Engineer: The target is a tetratricopeptide repeat-containing protein from Actinopolyspora, possibly just one domain, and the binder is an 87-residue minibinder.

Target: MLLDRSLRRRLTPERRTKIRRNLATFHFLGGDYRAALEEYTTLLAEFGDDSGVPVASVLECRFMAATCRMELGEDQRAARELRSLLNEYLRLLPSELERILEVRVQLATLLSNTGETNAARELLRQVLAAATTEESQLHAEQARRMLARLDELGR

Starting binder: MKELEDKIKMSLGIDDADLISFDEEKGEAEYLVTFLDEDGDLMIANIVISKKSLKVKFKKVKNGKEFEVSKKEFIKEYEKFVKFVES

Structure prediction before any mutation:
């Protein structure tokens, strides 16, 4: 099932979308966060219910776009986007536990950077409360480190 | 296995990748993303994912031989592939 350029039926709109998402991801992995952001944003503008793109893929693109903004230093915009995204994960895909933890940690980082310390602490406590599996322990340790740092600063 | 594989793919945002190996003891998954460049040579992104690391190598196969290529060169060729697919 490798890519076969002679089989035109395999170039569906869904397949084209996947290929375009890969370009954005390659830019992201290459550190060109502006190019990655532009590609994710273009894809998001094209998504709709009739596009055949699963909700999980849409939310993933939103996550990657917010992450690009964070890397570009657009902290306030990224925080707004992650807050909206967190609400949508909790509403639409509550079983995506690892992604929800990751969104909370990233949002807490941004809120801490912008001085919203109490909101950041609350998100980090939610991470600790939900981090009950071996897979979530990296997020739990990160949350503990961040809480300790916030406590240090707020003496 | 299939659920873990899908979760790893979503975490990276890579949709058009073929799983070629999974090492349960190390918790490592290996993926390929492939396409043909303008000359018909095979371009490969080889992605190895674990809980602790993400490693990506970019390769080109020309005349049956593999060569590592830079990230920048791979992305440039992938952009051309995207334009071809969209035309």
């Amino acid at each position: 099932m490798l890519l076969d350029r002679s089989l035109r039926r395999r170039l569906t709109p869904e397949r084209r979308t996947k290929i375009r998402r890969n370009l954005a991801t390659f830019h992201f992995l290459g550190g060109d966060y502006r190019a990655a952001l532009e590609e994710y944003t273009t894809l998001l503008a094209e998504f709709g219910d009739d596009s055949g793109v699963p909700v999980a893929s849409v939310l993933e693109c939103r996550f990657m776009a917010a992450t690009c903004r964070m890397e570009l230093g657009e902290d306030q915009r990224a925080a707004r986007e992650l807050r909206s995204l967190l609400n949508e994960y909790l509403r639409l895909l509550p079983s995506e536990l690892e992604r929800i933890l990751e969104v909370r940690v990233q949002l807490a980082t941004l809120l801490s950077n912008t001085g919203e310390t109490n909101a950041a602490r609350e998100l980090l406590r939610q991470v600790l409360a939900a981090a009950t599996t071996e897979e979530s322990q990296l997020h739990a340790e990160q949350a503990r480190r961040m809480l300790a740092r916030l406590d240090e600063l707020g003496r | 296995m299939k659920e873990l594989e899908d979760k790893i793919k979503m975490s990276l945002g890579i949709d058009d990748a073929d799983l070629i190996s999974f090492d349960e003891e190390k918790g490592e998954a290996e993926y390929l993303v492939t396409f043909l460049d303008e000359d018909g040579d095979l371009m490969i992104a080889n992605i190895v994912i674990s809980k602790k690391s993400l490693k990506v190598k970019f390769k080109k196969v020309k005349n049956g031989k593999e060569f590592e290529v830079s990230k920048k060169e791979f992305i440039k060729e992938y952009e051309k592939f995207v334009k071809f697919v969209e035309s």

Where is the site?

Analyst: Mostly on the target's helices, around Ile19, Leu23 and Phe26, which the binder's second helix covers. All structures and outcomes here are computed, not measured, and may be mistaken.

Engineer: Binder Lys71, in that helix, rests against target Gly30. Would K71Y be a gain or a loss?

Analyst: A large predicted gain, so it becomes the working design. Tyr71 hydrogen-bonds to target His27 and lies against both His27 and Gly30. A flat ring probably covers this patch better than a flexible lysine.

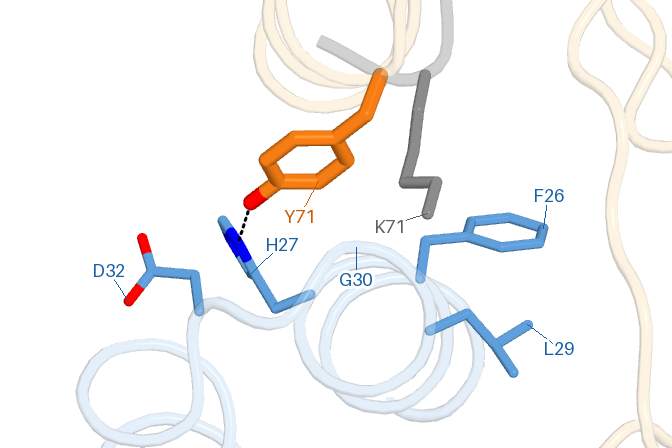
K71Y near target His27 and Gly30, with the old side chain gray, the new one orange and target residues blue. Only one of the repeated predictions is pictured each time, with dashes for its possible hydrogen bonds; only those that persist from model to model count as bonds in the text.

Engineer: Binder Ser11, in the first helix, hydrogen-bonds to target Arg99, and Tyr71 holds His27. Does S11K/Y71K do anything to binding?

Analyst: Yes, it sharply weakens predicted binding. Lys11 keeps a backbone bond to Arg99, while Lys71 only grazes target Leu29 and Gly30. Given the previous step, losing the ring likely explains much of this.

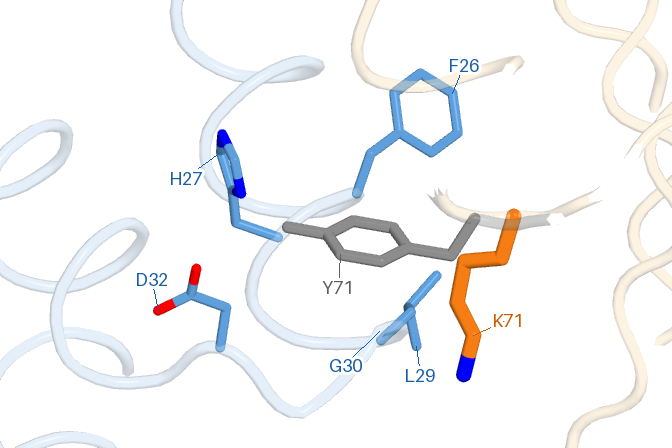
Y71K beside target His27, Leu29 and Gly30.

Engineer: Binder Leu4, in the first helix, has no steady target contact. What's the verdict on L4Y?

Analyst: Indifferent: no real predicted change, so Leu4 stays. The tyrosine finds no lasting partner either.

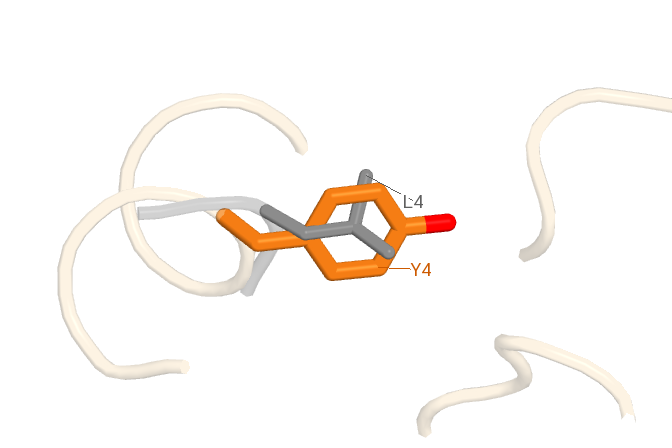
L4Y, with no target residue near enough to draw.

Engineer: Binder Leu12's backbone bonds to target Thr25, and Ala45, on a strand, touches target Phe26. Is L12M/A45M a gain or a loss?

Analyst: A large predicted loss. Met45 still meets Phe26, but Met12 only brushes Thr25 and target Leu29, and binder Leu54 and Val56 lose Leu29. Either longer side chain might disturb the fit.

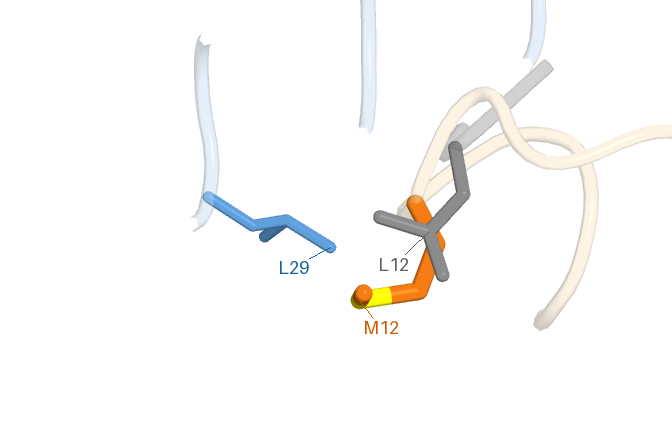
L12M near target Leu29.

Engineer: Binder Ser11 bonds to target Arg99, and Val33, on a strand, touches Phe26. Does S11L/V33Y change binding?

Analyst: Yes, it strengthens predicted binding, and both carry forward. Leu11 lies against target Phe63, while Tyr33 keeps Phe26 and hydrogen-bonds to target Asn22. Added nonpolar contact and the new bond could each contribute.

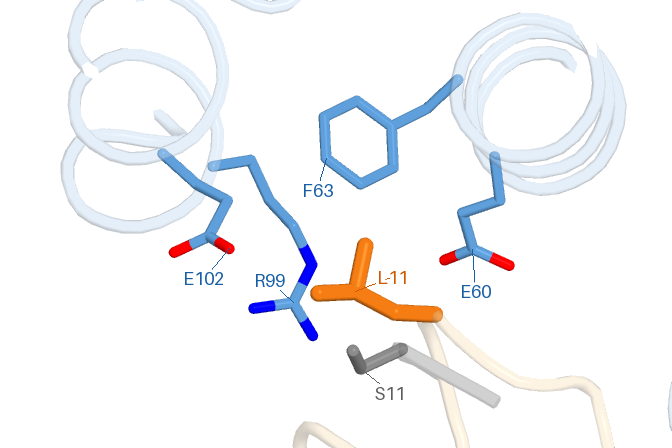
S11L among target Glu60, Phe63, Arg99 and Glu102.

Engineer: Binder Asp6 has no steady contact, while Leu12 now nestles against target Phe28 and Met64. What's the verdict on D6G/L12V?

Analyst: Unfavorable: weaker predicted binding. Val12 keeps the backbone bond to Thr25 but reaches neither nonpolar partner. Glycine may also loosen the helix, so the cause is uncertain.

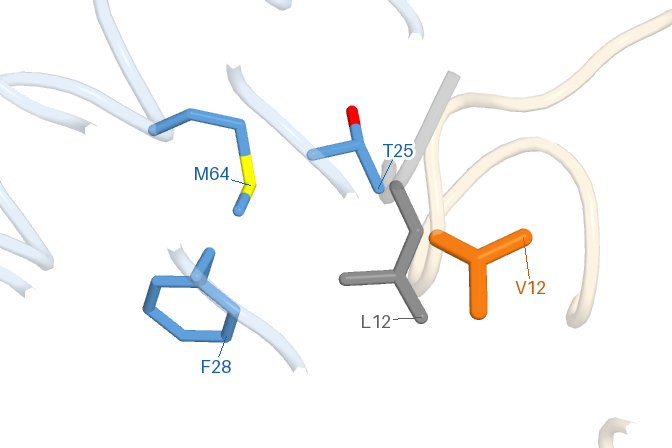
L12V by target Thr25, Phe28 and Met64.

Engineer: On one binder strand, Leu42 makes no steady contact and Ile47 touches target Leu29. Would L42P/I47A gain or lose?

Analyst: It loses heavily in the prediction. Ala47 leaves Leu29, the pose shifts, and binder Leu11 and Leu12 lose nonpolar contacts. Proline may distort the strand, or alanine may leave a gap.

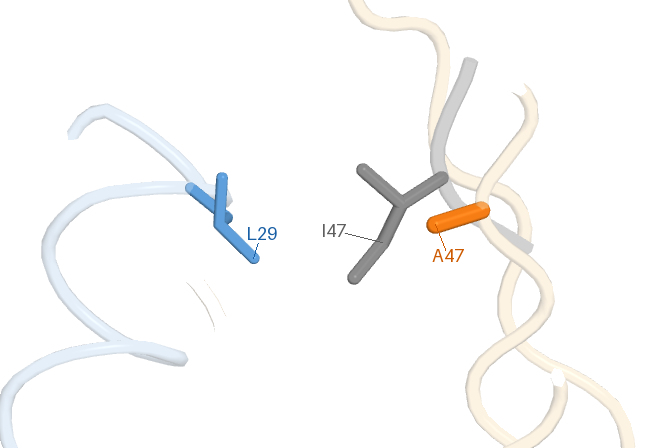
I47A near target Leu29.

Engineer: Binder Val85, ending the second helix, touches the target's Leu11 and Ile19. Does V85I do anything?

Analyst: Yes, it weakens predicted binding. Ile85 keeps target Leu11 and makes a backbone bond to target Arg16, but loses Ile19. The space may be too tight for another carbon.

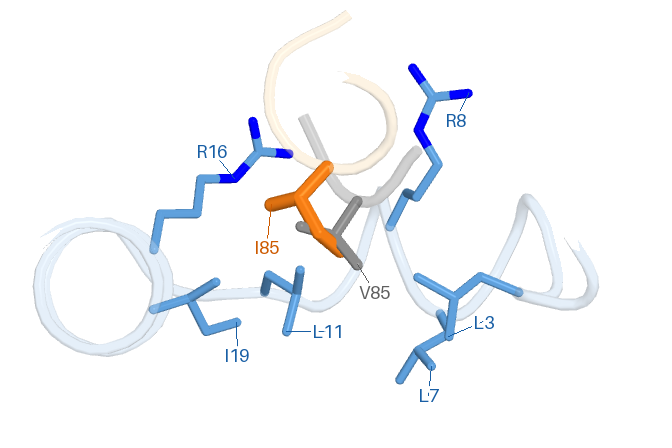
V85I among target Leu11, Arg16 and Ile19.

Engineer: Binder Tyr33 touches target Asn22 and Phe26, Ile75 touches Leu23, Phe26 and His27, and Phe81 and Val85 meet Ile19. What's the verdict on Y33N/I75Y/F81R/V85I?

Analyst: Strongly unfavorable for predicted binding. No reliable pose emerges, so the new contacts are unknown. Altering so much of the nonpolar face plausibly spoils the fit, though only V85I has been seen alone.

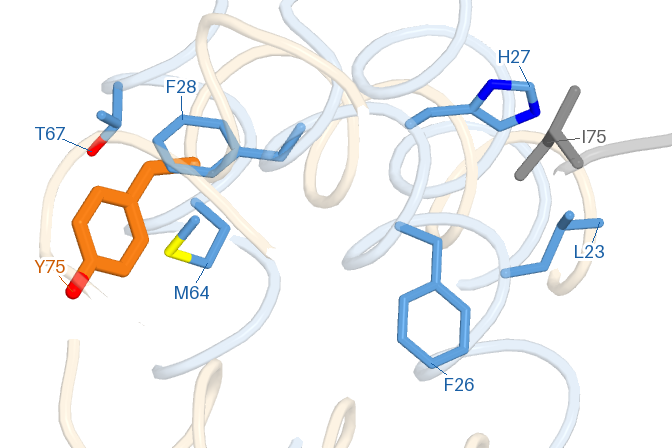
I75Y, overlaid on the earlier pose, near target Leu23, Phe26 and His27.

Engineer: Binder Tyr33 hydrogen-bonds to target Asn22 and touches Phe26. Is Y33R alone a gain or a loss?

Analyst: Neither, by the prediction, so tyrosine stays. Arg33 keeps the bond and the Phe26 contact, suggesting that a long side chain with a polar tip can replace the ring.

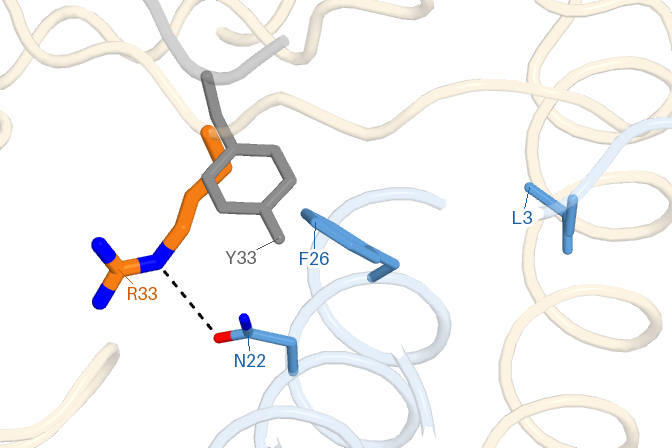
Y33R beside target Asn22 and Phe26.

Engineer: Binder Phe81 sits against target Ile19. Does F81Y affect binding?

Analyst: Yes, predicted binding weakens. Tyr81 still touches Ile19, so the contacts don't explain it. Perhaps the hydroxyl is poorly accommodated in nonpolar surroundings.

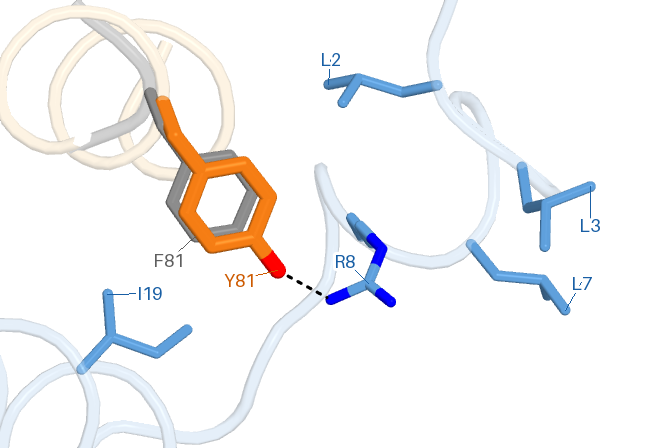
F81Y near target Leu3, Leu7 and Ile19.

Engineer: Binder Leu12 fits against target Phe28 and Met64. What's the verdict on L12W?

Analyst: Unfavorable: binding is predicted to weaken. Trp12 retains only the backbone bond to Thr25, and binder Leu11 loses target Phe63. Tryptophan is probably too bulky for leucine's place.

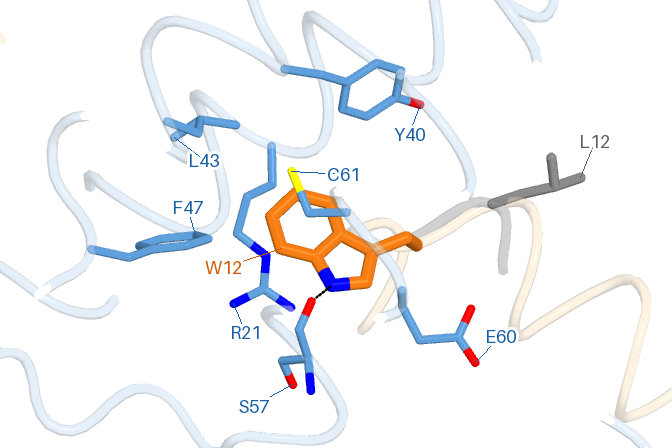
L12W with target Arg21, Tyr40, Leu43 and Glu60.

Engineer: Binder Leu4 and Ile8 lack steady contacts, and Met10's backbone bonds to target Arg21. Tyr78 bonds to target Ile19's backbone and touches Ile19, Asn22, Leu23 and Phe26. Would L4Y/I8Q/M10E/Y78F be a gain or a loss?

Analyst: A predicted gain, and all four join the working design. Tyr4 now meets target Leu138, and Gln8 hydrogen-bonds to target Arg99 and Glu102. Glu10 keeps the backbone bond, though near like-charged target Glu60. Phe78 gives up Ile19 but keeps the rest. The first helix's new contacts may outweigh those costs, but no single substitution can be credited.

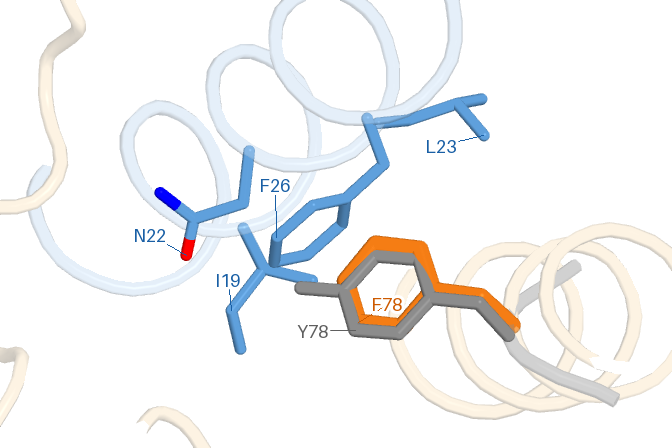
Y78F among target Ile19, Asn22, Leu23 and Phe26.

Engineer: Binder Lys7 and Asp16 form salt bridges with target Glu96 and Arg15. Binder Leu11 touches target Glu60, Phe63, Met64 and Arg99, and Phe84 touches target Leu2 and Arg8. Does K7F/L11A/D16F/F84I change binding?

Analyst: Yes, it weakens predicted binding, and the pose shifts. Phe7 reaches Phe63, but both bridges vanish, Ala11 keeps only a backbone bond, Phe16 just skims target Asn22, and Ile84 has no steady partner. Any of these losses could matter.

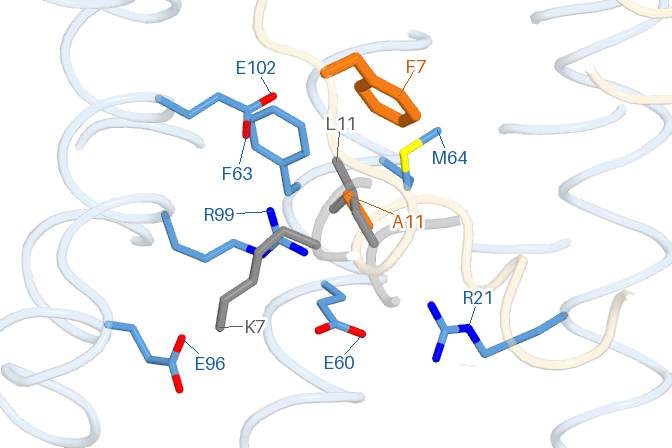
L11A and K7F near target Phe63, Met64, Glu96 and Arg99.

Engineer: Binder Leu12 touches target Thr25, Phe28 and Met64, Asp37 grazes target Leu2, and Lys80 and Ser87 have no steady contacts. What's the verdict on L12V/D37E/K80V/S87A?

Analyst: Unfavorable: weaker predicted binding, with a shifted pose. Val12, Glu37 and Val80 make no lasting contact, and Ala87 only brushes target Arg8. Valine again seems too short at 12, though it never appears alone.

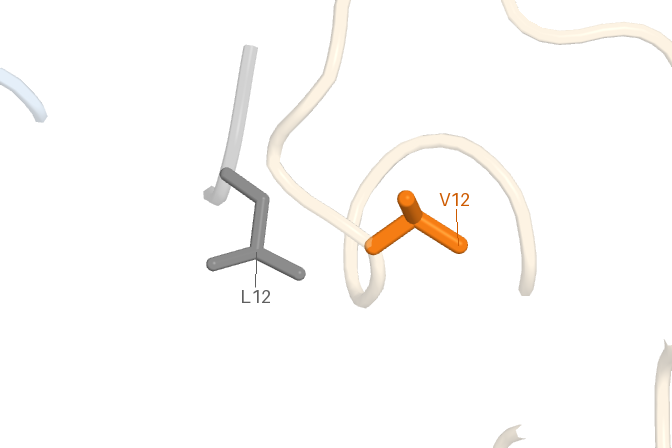
L12V, with the earlier binder overlaid on the new pose and no target residue close enough to draw.

Engineer: Which design comes out best?

Analyst: The one carrying L4Y/I8Q/M10E/S11L/V33Y/K71Y/Y78F. It is predicted to bind far better than the start, with a confidently modelled interface.

Final binder: MKEYEDKQKELLGIDDADLISFDEEKGEAEYLYTFLDEDGDLMIANIVISKKSLKVKFKKVKNGKEFEVSYKEFIKEFEKFVKFVES

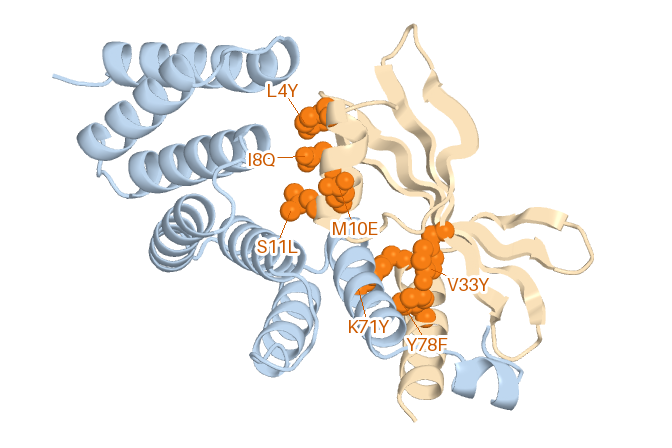
The final complex, target pale blue and binder pale orange, with changed side chains as orange spheres.

Engineer: So what does this target want?

Analyst: The predictions favor a nonpolar face over target Ile19, Leu23, Phe26 and Leu29, supplied by binder Ile47, Ile75, Phe78, Phe81 and Val85. Tyrosine at 71, facing target His27, is the clearest single gain. Leucines at 11 and 12 suit target Phe63, Phe28 and Met64, and tyrosine or arginine at 33 serves target Asn22. The best design also has polar links from Lys7, Gln8 and Asp16, whose separate worth is unknown.

The predictions disfavor tryptophan at 12, tyrosine at 81 and isoleucine at 85. Resizing Leu12 in other ways, putting proline in a strand and stripping salt bridges also look risky, though those changes come only in combinations.